The target is an immunity protein from Pseudomonas. Its binding site is a mostly helical surface that mixes aromatic, aliphatic and polar side chains, and the binder is an 87-residue minibinder.

Target sequence: MSYLESVIINEPIADVLTAFIPRVPYQTIDYLYVQFKFEVIANGELIEVYKQLFKDGVFVKNEKGQPMKGPNWSVPDFVTLNKYRADTLDTPSNPV

Starting binder: MNKSSKKISRKDLKIILKILEEIQSLGPIESMPKEKKEEVKKLLSRFKPGKSAISYFYEVYIDYLESGGFTSEQLNLYIEKLKEYLQ

Modelled complex:
């Protein structure tokens, strides 16, 4: 199971969006959910969570309407804990 | 998020599927001339007046179409997955 597939399947939608946007376009994340966890798309959950993140101040829009990190943005736990690095997914140790 | 989101009804998902299939029948999106892209926008606008979760698909797909991100590969995958989900 790839890093992206593992993240999409296992992490909360809000954390996925917070971790990847604005560097990764929303459209790319939408496509990953279509591929790996379609119920999120079919239930309208992805766009609903995304809009809530703007309401919560996690994201803001600049003058061009592009998403940016907002005042309430913080790094999600799965990033801080390195939960899905290759050495974490396969083995706990990678220094040989 | 504590919001138990209202699920999109199976009836609405079937309407979405039918509209996406109509768009698919217009040919490859990547090479689509302007007049056919306007026809795609017209088909997507059938959802615009609603406050249902269907209107979220309109917002998303219009943005994809205008940015050049709406591809036949994405459309085909969505249709395939939606058919499987509705079975």

The site runs from Tyr26 to Lys51 of the target; every residue named outside that range belongs to the binder. All structures and binding effects here are computed, not measured in a laboratory.

## Design 1: Q74Y

Q: Gln74, in the binder's fourth helix, rests against target Tyr31. Say we engineer in Q74Y. Is the prediction a gain, a loss, or no real change in binding?

A: A gain, and Q74Y is carried forward. Tyr74 contacts Asp30, Tyr31 and Val34 and hydrogen-bonds to Asp30, while binder Ser67 gains a hydrogen bond to Gln27. Tyrosine probably suits this mixed patch by offering both a ring and a hydroxyl.

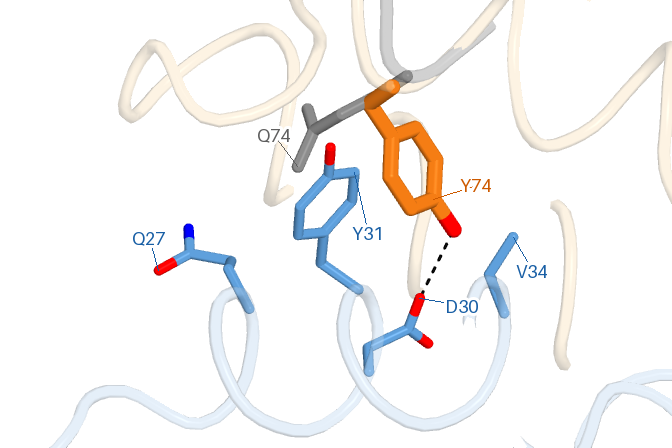
Q74Y beside target Gln27, Asp30, Tyr31 and Val34, with the old side chain gray, the new one orange and target residues blue. Here and below, any dashes link polar atoms that lie close in one sampled model; only those that persist from model to model count as bonds in the text.

## Design 2: I8V/V60T

Q: Loop residue Ile8 grazes target Ala42 and Gly44, and Val60 in the third helix leans on Ile47. Would I8V/V60T be a predicted gain or loss?

A: Neither, so it is not kept. Val8 brushes Ala42 and Asn43, Thr60 brushes Asp30 and Ile47, and binder Tyr56 lets go of Glu48. These contacts may contribute little.

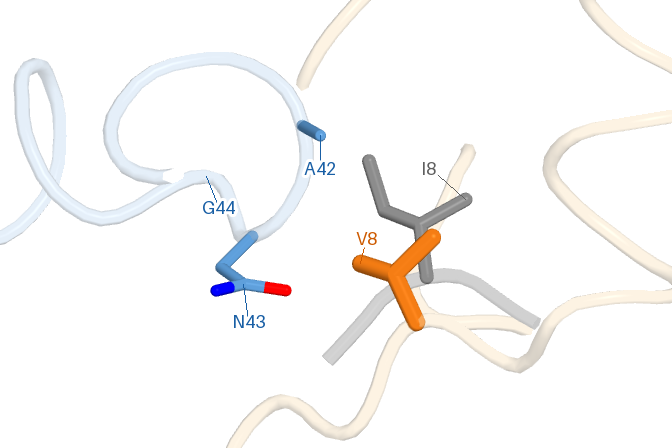
I8V near target Ala42, Asn43 and Gly44.

## Design 3: V60T

Q: What would you expect V60T alone, at the contact with target Ile47, to do to binding?

A: Probably nothing, and Val60 stays. Thr60 meets Ile47 only lightly, and Tyr56 loses its hydrogen bond to Glu48. Threonine's similar shape may explain why its added polarity is tolerated.

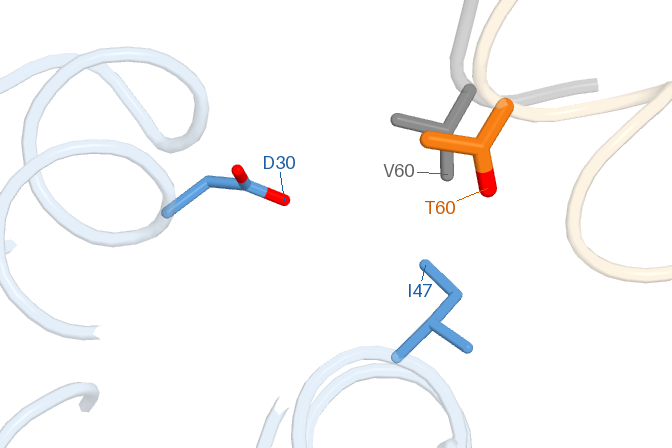
V60T near target Asp30 and Ile47.

## Design 4: L82H

Q: Leu82, in the fourth helix, lies against target Phe38. Do the predictions make L82H worth synthesizing for tighter binding?

A: No, it probably binds far worse. His82 still meets Phe38, so the contacts do not explain the drop. A polar ring may be costly in a greasy spot.

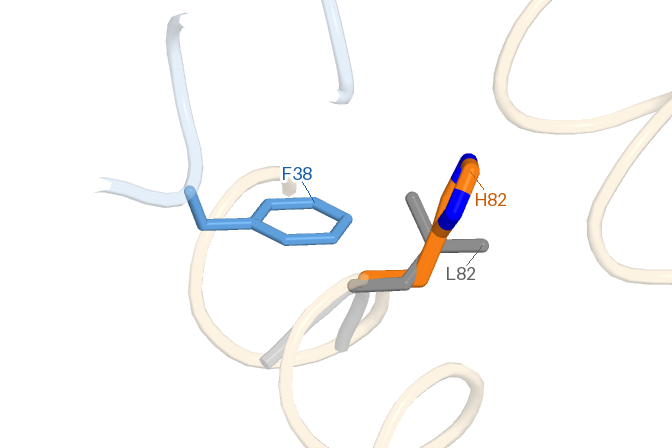
L82H beside target Phe38.

## Design 5: Q24R/Y64N

Q: Gln24, in the first helix, has no lasting target contact. Tyr64, in the third, covers target Tyr26, Gln27 and Asp30 and hydrogen-bonds to Asp30. Is Q24R/Y64N predicted to be favourable or unfavourable?

A: Neither; it looks neutral and is set aside. Arg24 also stays clear of the target, and Asn64 retains only Gln27. Tyr56 loses its bond to Glu48 and Lys81 leaves Val34, but Tyr85 gains a hydrogen bond to Asn43, perhaps compensating.

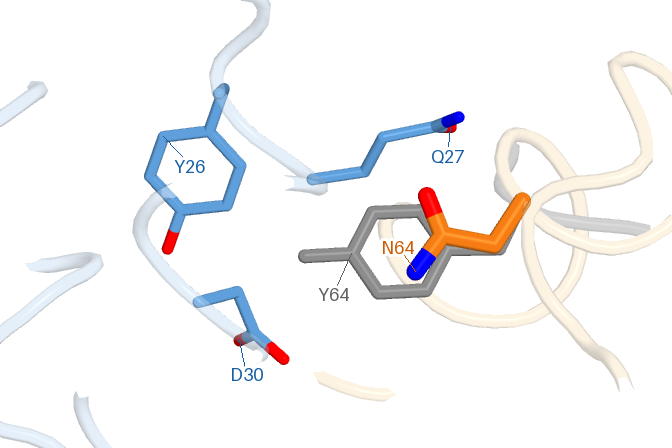
Y64N beside target Tyr26, Gln27 and Asp30.

## Design 6: L82V

Q: Say we shorten the leucine facing target Phe38 with L82V. Predicted gain, loss, or no real change?

A: A loss. Val82 still touches Phe38, while Tyr56 parts from Glu48. Valine is nonpolar but may fill the space less well than leucine.

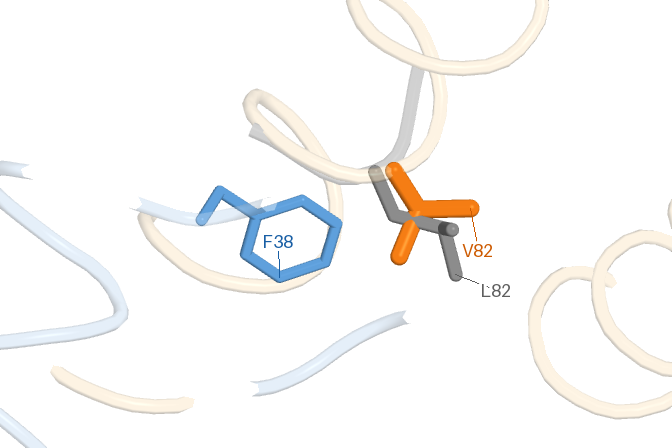
L82V beside target Phe38.

## Design 7: K6R

Q: Loop residue Lys6 just reaches target Asn43. Would K6R be a computed gain or loss for binding?

A: Neither, and Lys6 stays. Arg6 finds no stable partner, Tyr85 gains its bond to Asn43, and Phe57 slips off Ile41. Trading one positive side chain for another probably matters little at this fringe.

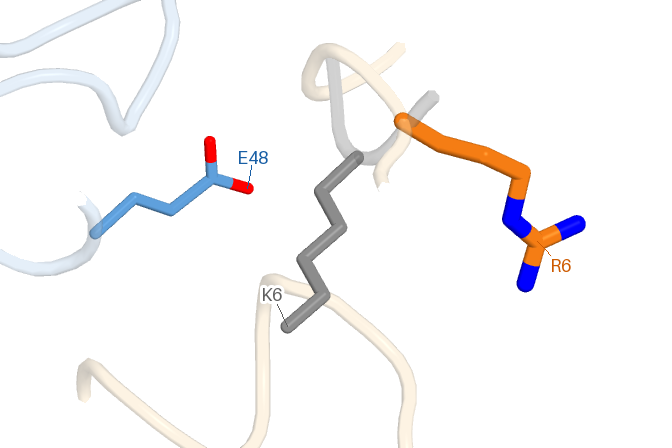
K6R with target Glu48.

## Design 8: L13I/Y56F

Q: Leu13, in the first helix, grazes target Ala42. Tyr56, in the third, contacts Ile47 and Glu48 and hydrogen-bonds to Glu48. What would you expect L13I/Y56F to do to binding?

A: Probably weaken it. Ile13 falls out of contact, and Phe56, lacking the hydroxyl, keeps only Ile47. The Glu48 bond also vanishes in neutral designs, so it is a doubtful explanation, and either mutation could be responsible.

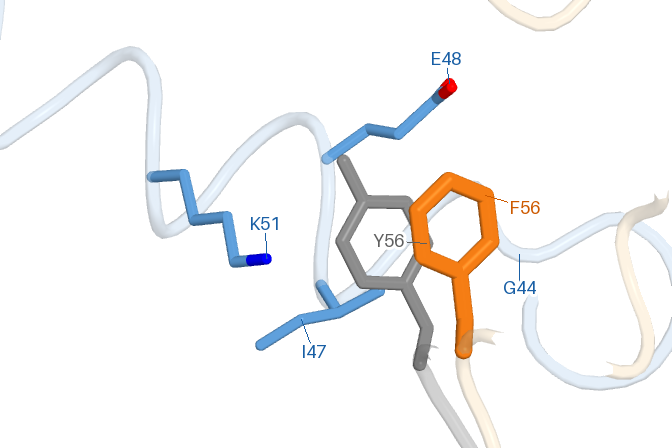
Y56F near target Gly44, Ile47, Glu48 and Lys51.

## Design 9: L82Y

Q: L82Y puts a large ring where leucine meets target Phe38. On the predictions, is it worth making for tighter binding?

A: No, it probably binds worse. Tyr82 keeps the Phe38 contact, and hydrogen bonds appear from the Ile8 backbone to Asn43 and from Tyr78 to Asp30. However, Tyr74 loses packing against Asp30 and Val34, and Ser67 its bond to Gln27. With histidine, valine and tyrosine all falling short, leucine's particular size and shape seem to matter.

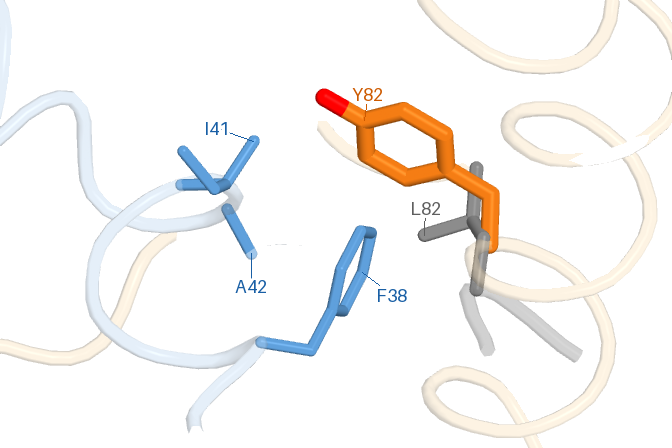
L82Y near target Phe38, Ile41 and Ala42.

## Design 10: I8V/Y64N

Q: Ile8 skims target Ala42 and Gly44, while Tyr64 spans Tyr26, Gln27 and Asp30. Is I8V/Y64N favourable or unfavourable for modelled binding?

A: Favourable, and both mutations join Q74Y in the best design so far. Val8 settles against Asn43, Asn64 touches Gln27, and Tyr85 hydrogen-bonds to Asn43. Tyr56 releases Glu48, and Ser67 loses its bond to Gln27. Better seating around Asn43 may help, but each mutation appeared earlier in a neutral pair, and neither can take the credit alone.

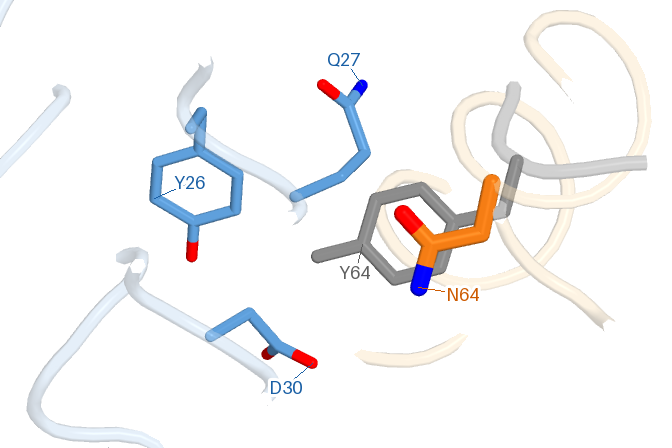
Y64N with target Tyr26, Gln27 and Asp30.

## Design 11: F57S/K81V

Q: Phe57, in the third helix, covers target Ile41 and Ala42. Lys81, in the fourth, lies along Gln35 and Phe38 and hydrogen-bonds to the Gln35 backbone. Say we introduce F57S/K81V. Predicted gain, loss, or no real change?

A: A large loss. Ser57 loses touch with the target, and Val81 contacts Val34 and Phe38 but cannot form lysine's hydrogen bond. Tyr85's bond to Asn43 goes too. Removing the ring, the long side chain, or both could account for the drop.

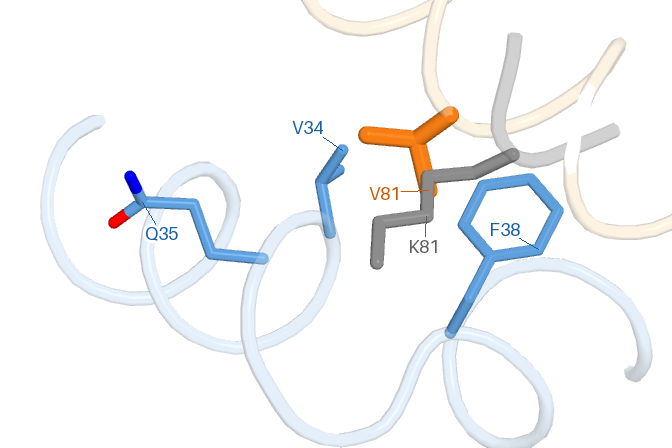
K81V beside target Val34, Gln35 and Phe38.

## Design 12: L77Q/K81V

Q: Leu77 nestles among target Tyr31, Val34 and Gln35, a helical turn from Lys81 and its contacts with Gln35 and Phe38. Would L77Q/K81V be a predicted gain or loss?

A: A large loss. The complex cannot be modelled reliably, so the new contacts are unknown. A polar glutamine may disrupt the hydrophobic packing, but K81V, shared with the previous design, is also a suspect.

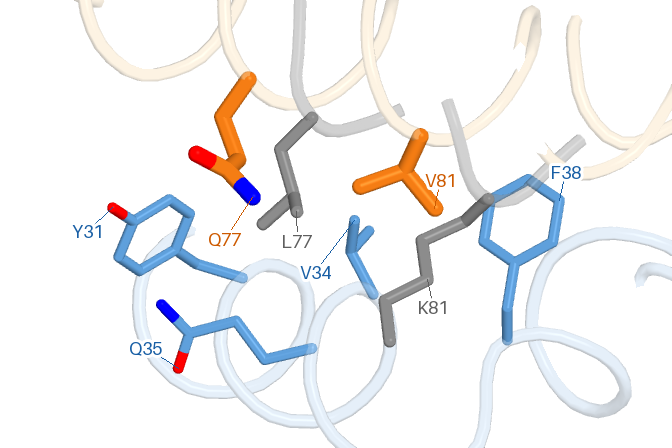
L77Q/K81V with target Tyr31, Val34, Gln35 and Phe38.

## Design 13: F70L/Y74F

Q: Loop residue Phe70 makes no consistent target contact. Tyr74 touches target Asp30, Tyr31 and Val34 and hydrogen-bonds to Asp30. What would you expect from F70L/Y74F?

A: Probably much weaker binding. Leu70 remains off the target, and Phe74 keeps only Tyr31. Glu73 loses its hydrogen bond to Tyr31, Asn64 leaves Gln27, and Leu77 leaves Gln35. The missing hydroxyl is a plausible cause, though F70L could disturb the binder's own fold.

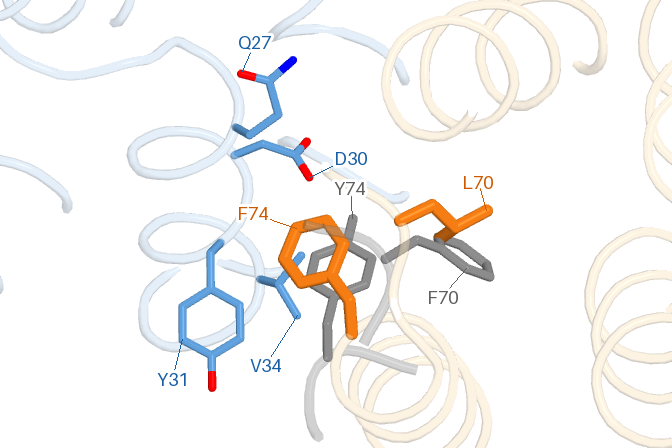
F70L/Y74F near target Gln27, Asp30, Tyr31 and Val34.

## Design 14: E59R/Y74F

Q: Glu59, in the third helix, forms a salt bridge with target Lys51, and Tyr74 bonds to Asp30. Is E59R/Y74F worth synthesizing if the goal is tighter predicted binding?

A: No, it probably binds far worse. Arg59, now the same charge as Lys51, makes no lasting contact. Phe74 again keeps only Tyr31, Glu73 again loses its bond, and Val60 leaves Ile47. The repeated pattern points toward the Tyr74 hydroxyl, although the lost salt bridge may contribute.

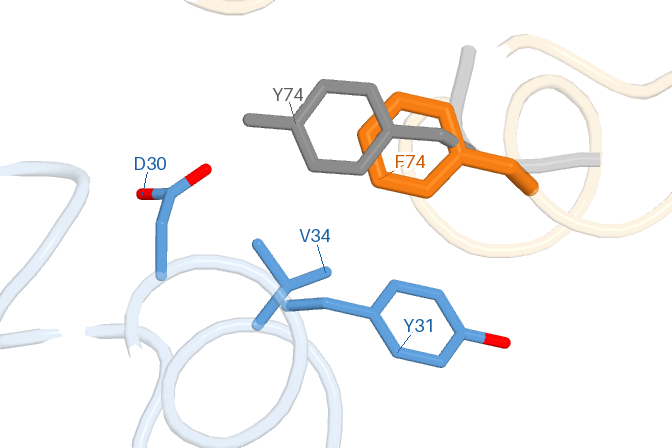
Y74F beside target Asp30, Tyr31 and Val34.

## Design 15: K6H/E73W

Q: Lys6 brushes target Asn43, and Glu73, in the fourth helix, hydrogen-bonds to Tyr31. Is K6H/E73W predicted to be favourable or unfavourable?

A: Strongly unfavourable. His6 grazes Asn43 and Glu48, while Trp73 finds no stable contact. Asn64 leaves Gln27, and Tyr85 loses its bond to Asn43. Losing glutamate's hydrogen bond seems the likelier cause, though neither mutation is tested alone.

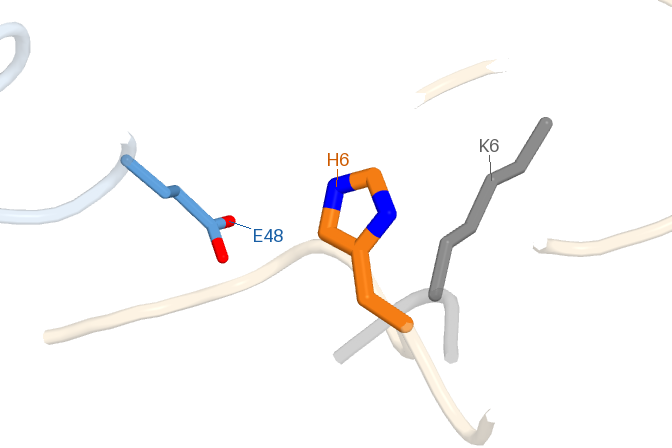
K6H with target Glu48.

## Design 16: Y61F/G69A

Q: Neither Tyr61, in the third helix, nor loop residue Gly69 stays in contact with the target. Say we build in Y61F/G69A. Predicted gain, loss, or no real change?

A: A gain, and both are carried forward. Ala69 now rests on target Gln27, while Phe61 stays off the target. Lys81 picks up Val34 as Tyr74 releases it. Alanine may add packing and stiffen the loop, or Phe61 may help within the binder; their effects cannot be separated.

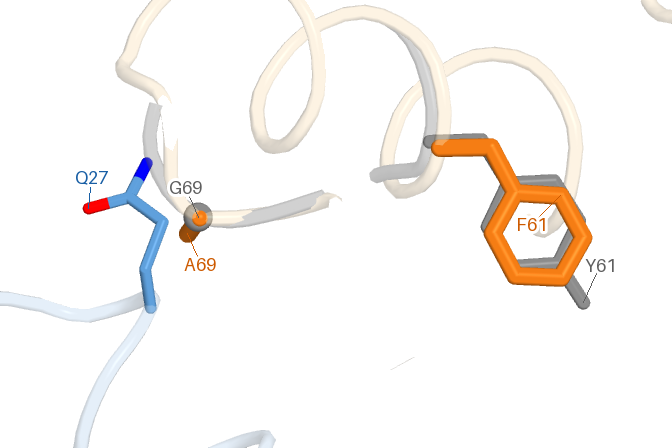
Y61F/G69A with target Gln27.

## Design 17: F57L

Q: Phe57 lies over target Ile41 and Ala42. Would F57L be a computed gain or loss?

A: A loss. Leu57 no longer holds the target. Tyr56 trades Lys51 for Gly44 and a hydrogen bond to the Ile41 backbone, and both Val8's contact and Tyr85's bond with Asn43 disappear. Leucine, like serine earlier, seems too small to replace the ring.

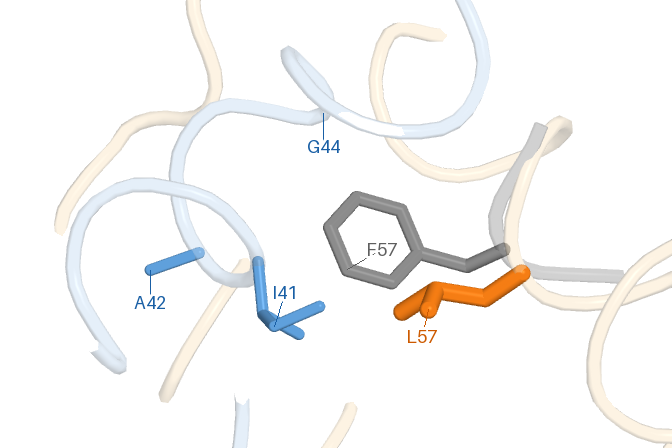
F57L near target Ile41, Ala42 and Gly44.

## What the target wants

The best design overall is Design 16, carrying I8V/Y61F/Y64N/G69A/Q74Y. It is predicted to bind far better than the starting binder, and its interface is modelled with confidence.

Final binder: MNKSSKKVSRKDLKIILKILEEIQSLGPIESMPKEKKEEVKKLLSRFKPGKSAISYFYEVFIDNLESGAFTSEYLNLYIEKLKEYLQ

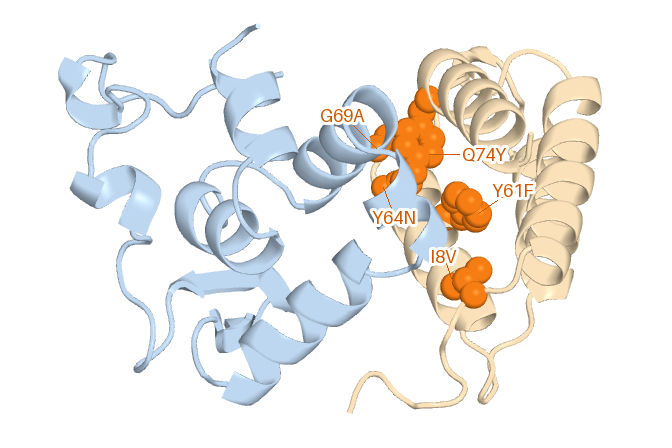
The final complex, with the target pale blue, the binder pale orange and side chains that differ from the start as orange spheres.

The predictions favor a hydrophobic center on the target's Val34, Phe38, Ile41 and Ala42, covered by the binder's Leu77, Tyr78, Lys81, Leu82, Tyr85 and Phe57. Single mutations support leucine at 82 and phenylalanine at 57. Support for Leu77 and Lys81 comes only from paired mutations, and Tyr78 and Tyr85 are never varied.

Around that center, the models favor matched polar partners: Tyr74 and Asn64 hydrogen-bonding to target Asp30, Glu73 to Tyr31, Lys81 to the Gln35 backbone and Tyr85 to Asn43, with Glu59 opposite Lys51. Among these, Tyr74 has the clearest evidence. Compact Val8 and Ala69 fit beside Asn43 and Gln27, while arginine at 6 and threonine at 60 are tolerated without benefit.

The predictions argue against histidine, valine or tyrosine at 82 and smaller side chains at 57. Less certainly, they argue against glutamine at 77, valine at 81, and mutations that remove the hydroxyl at 74 or the acids at 59 and 73.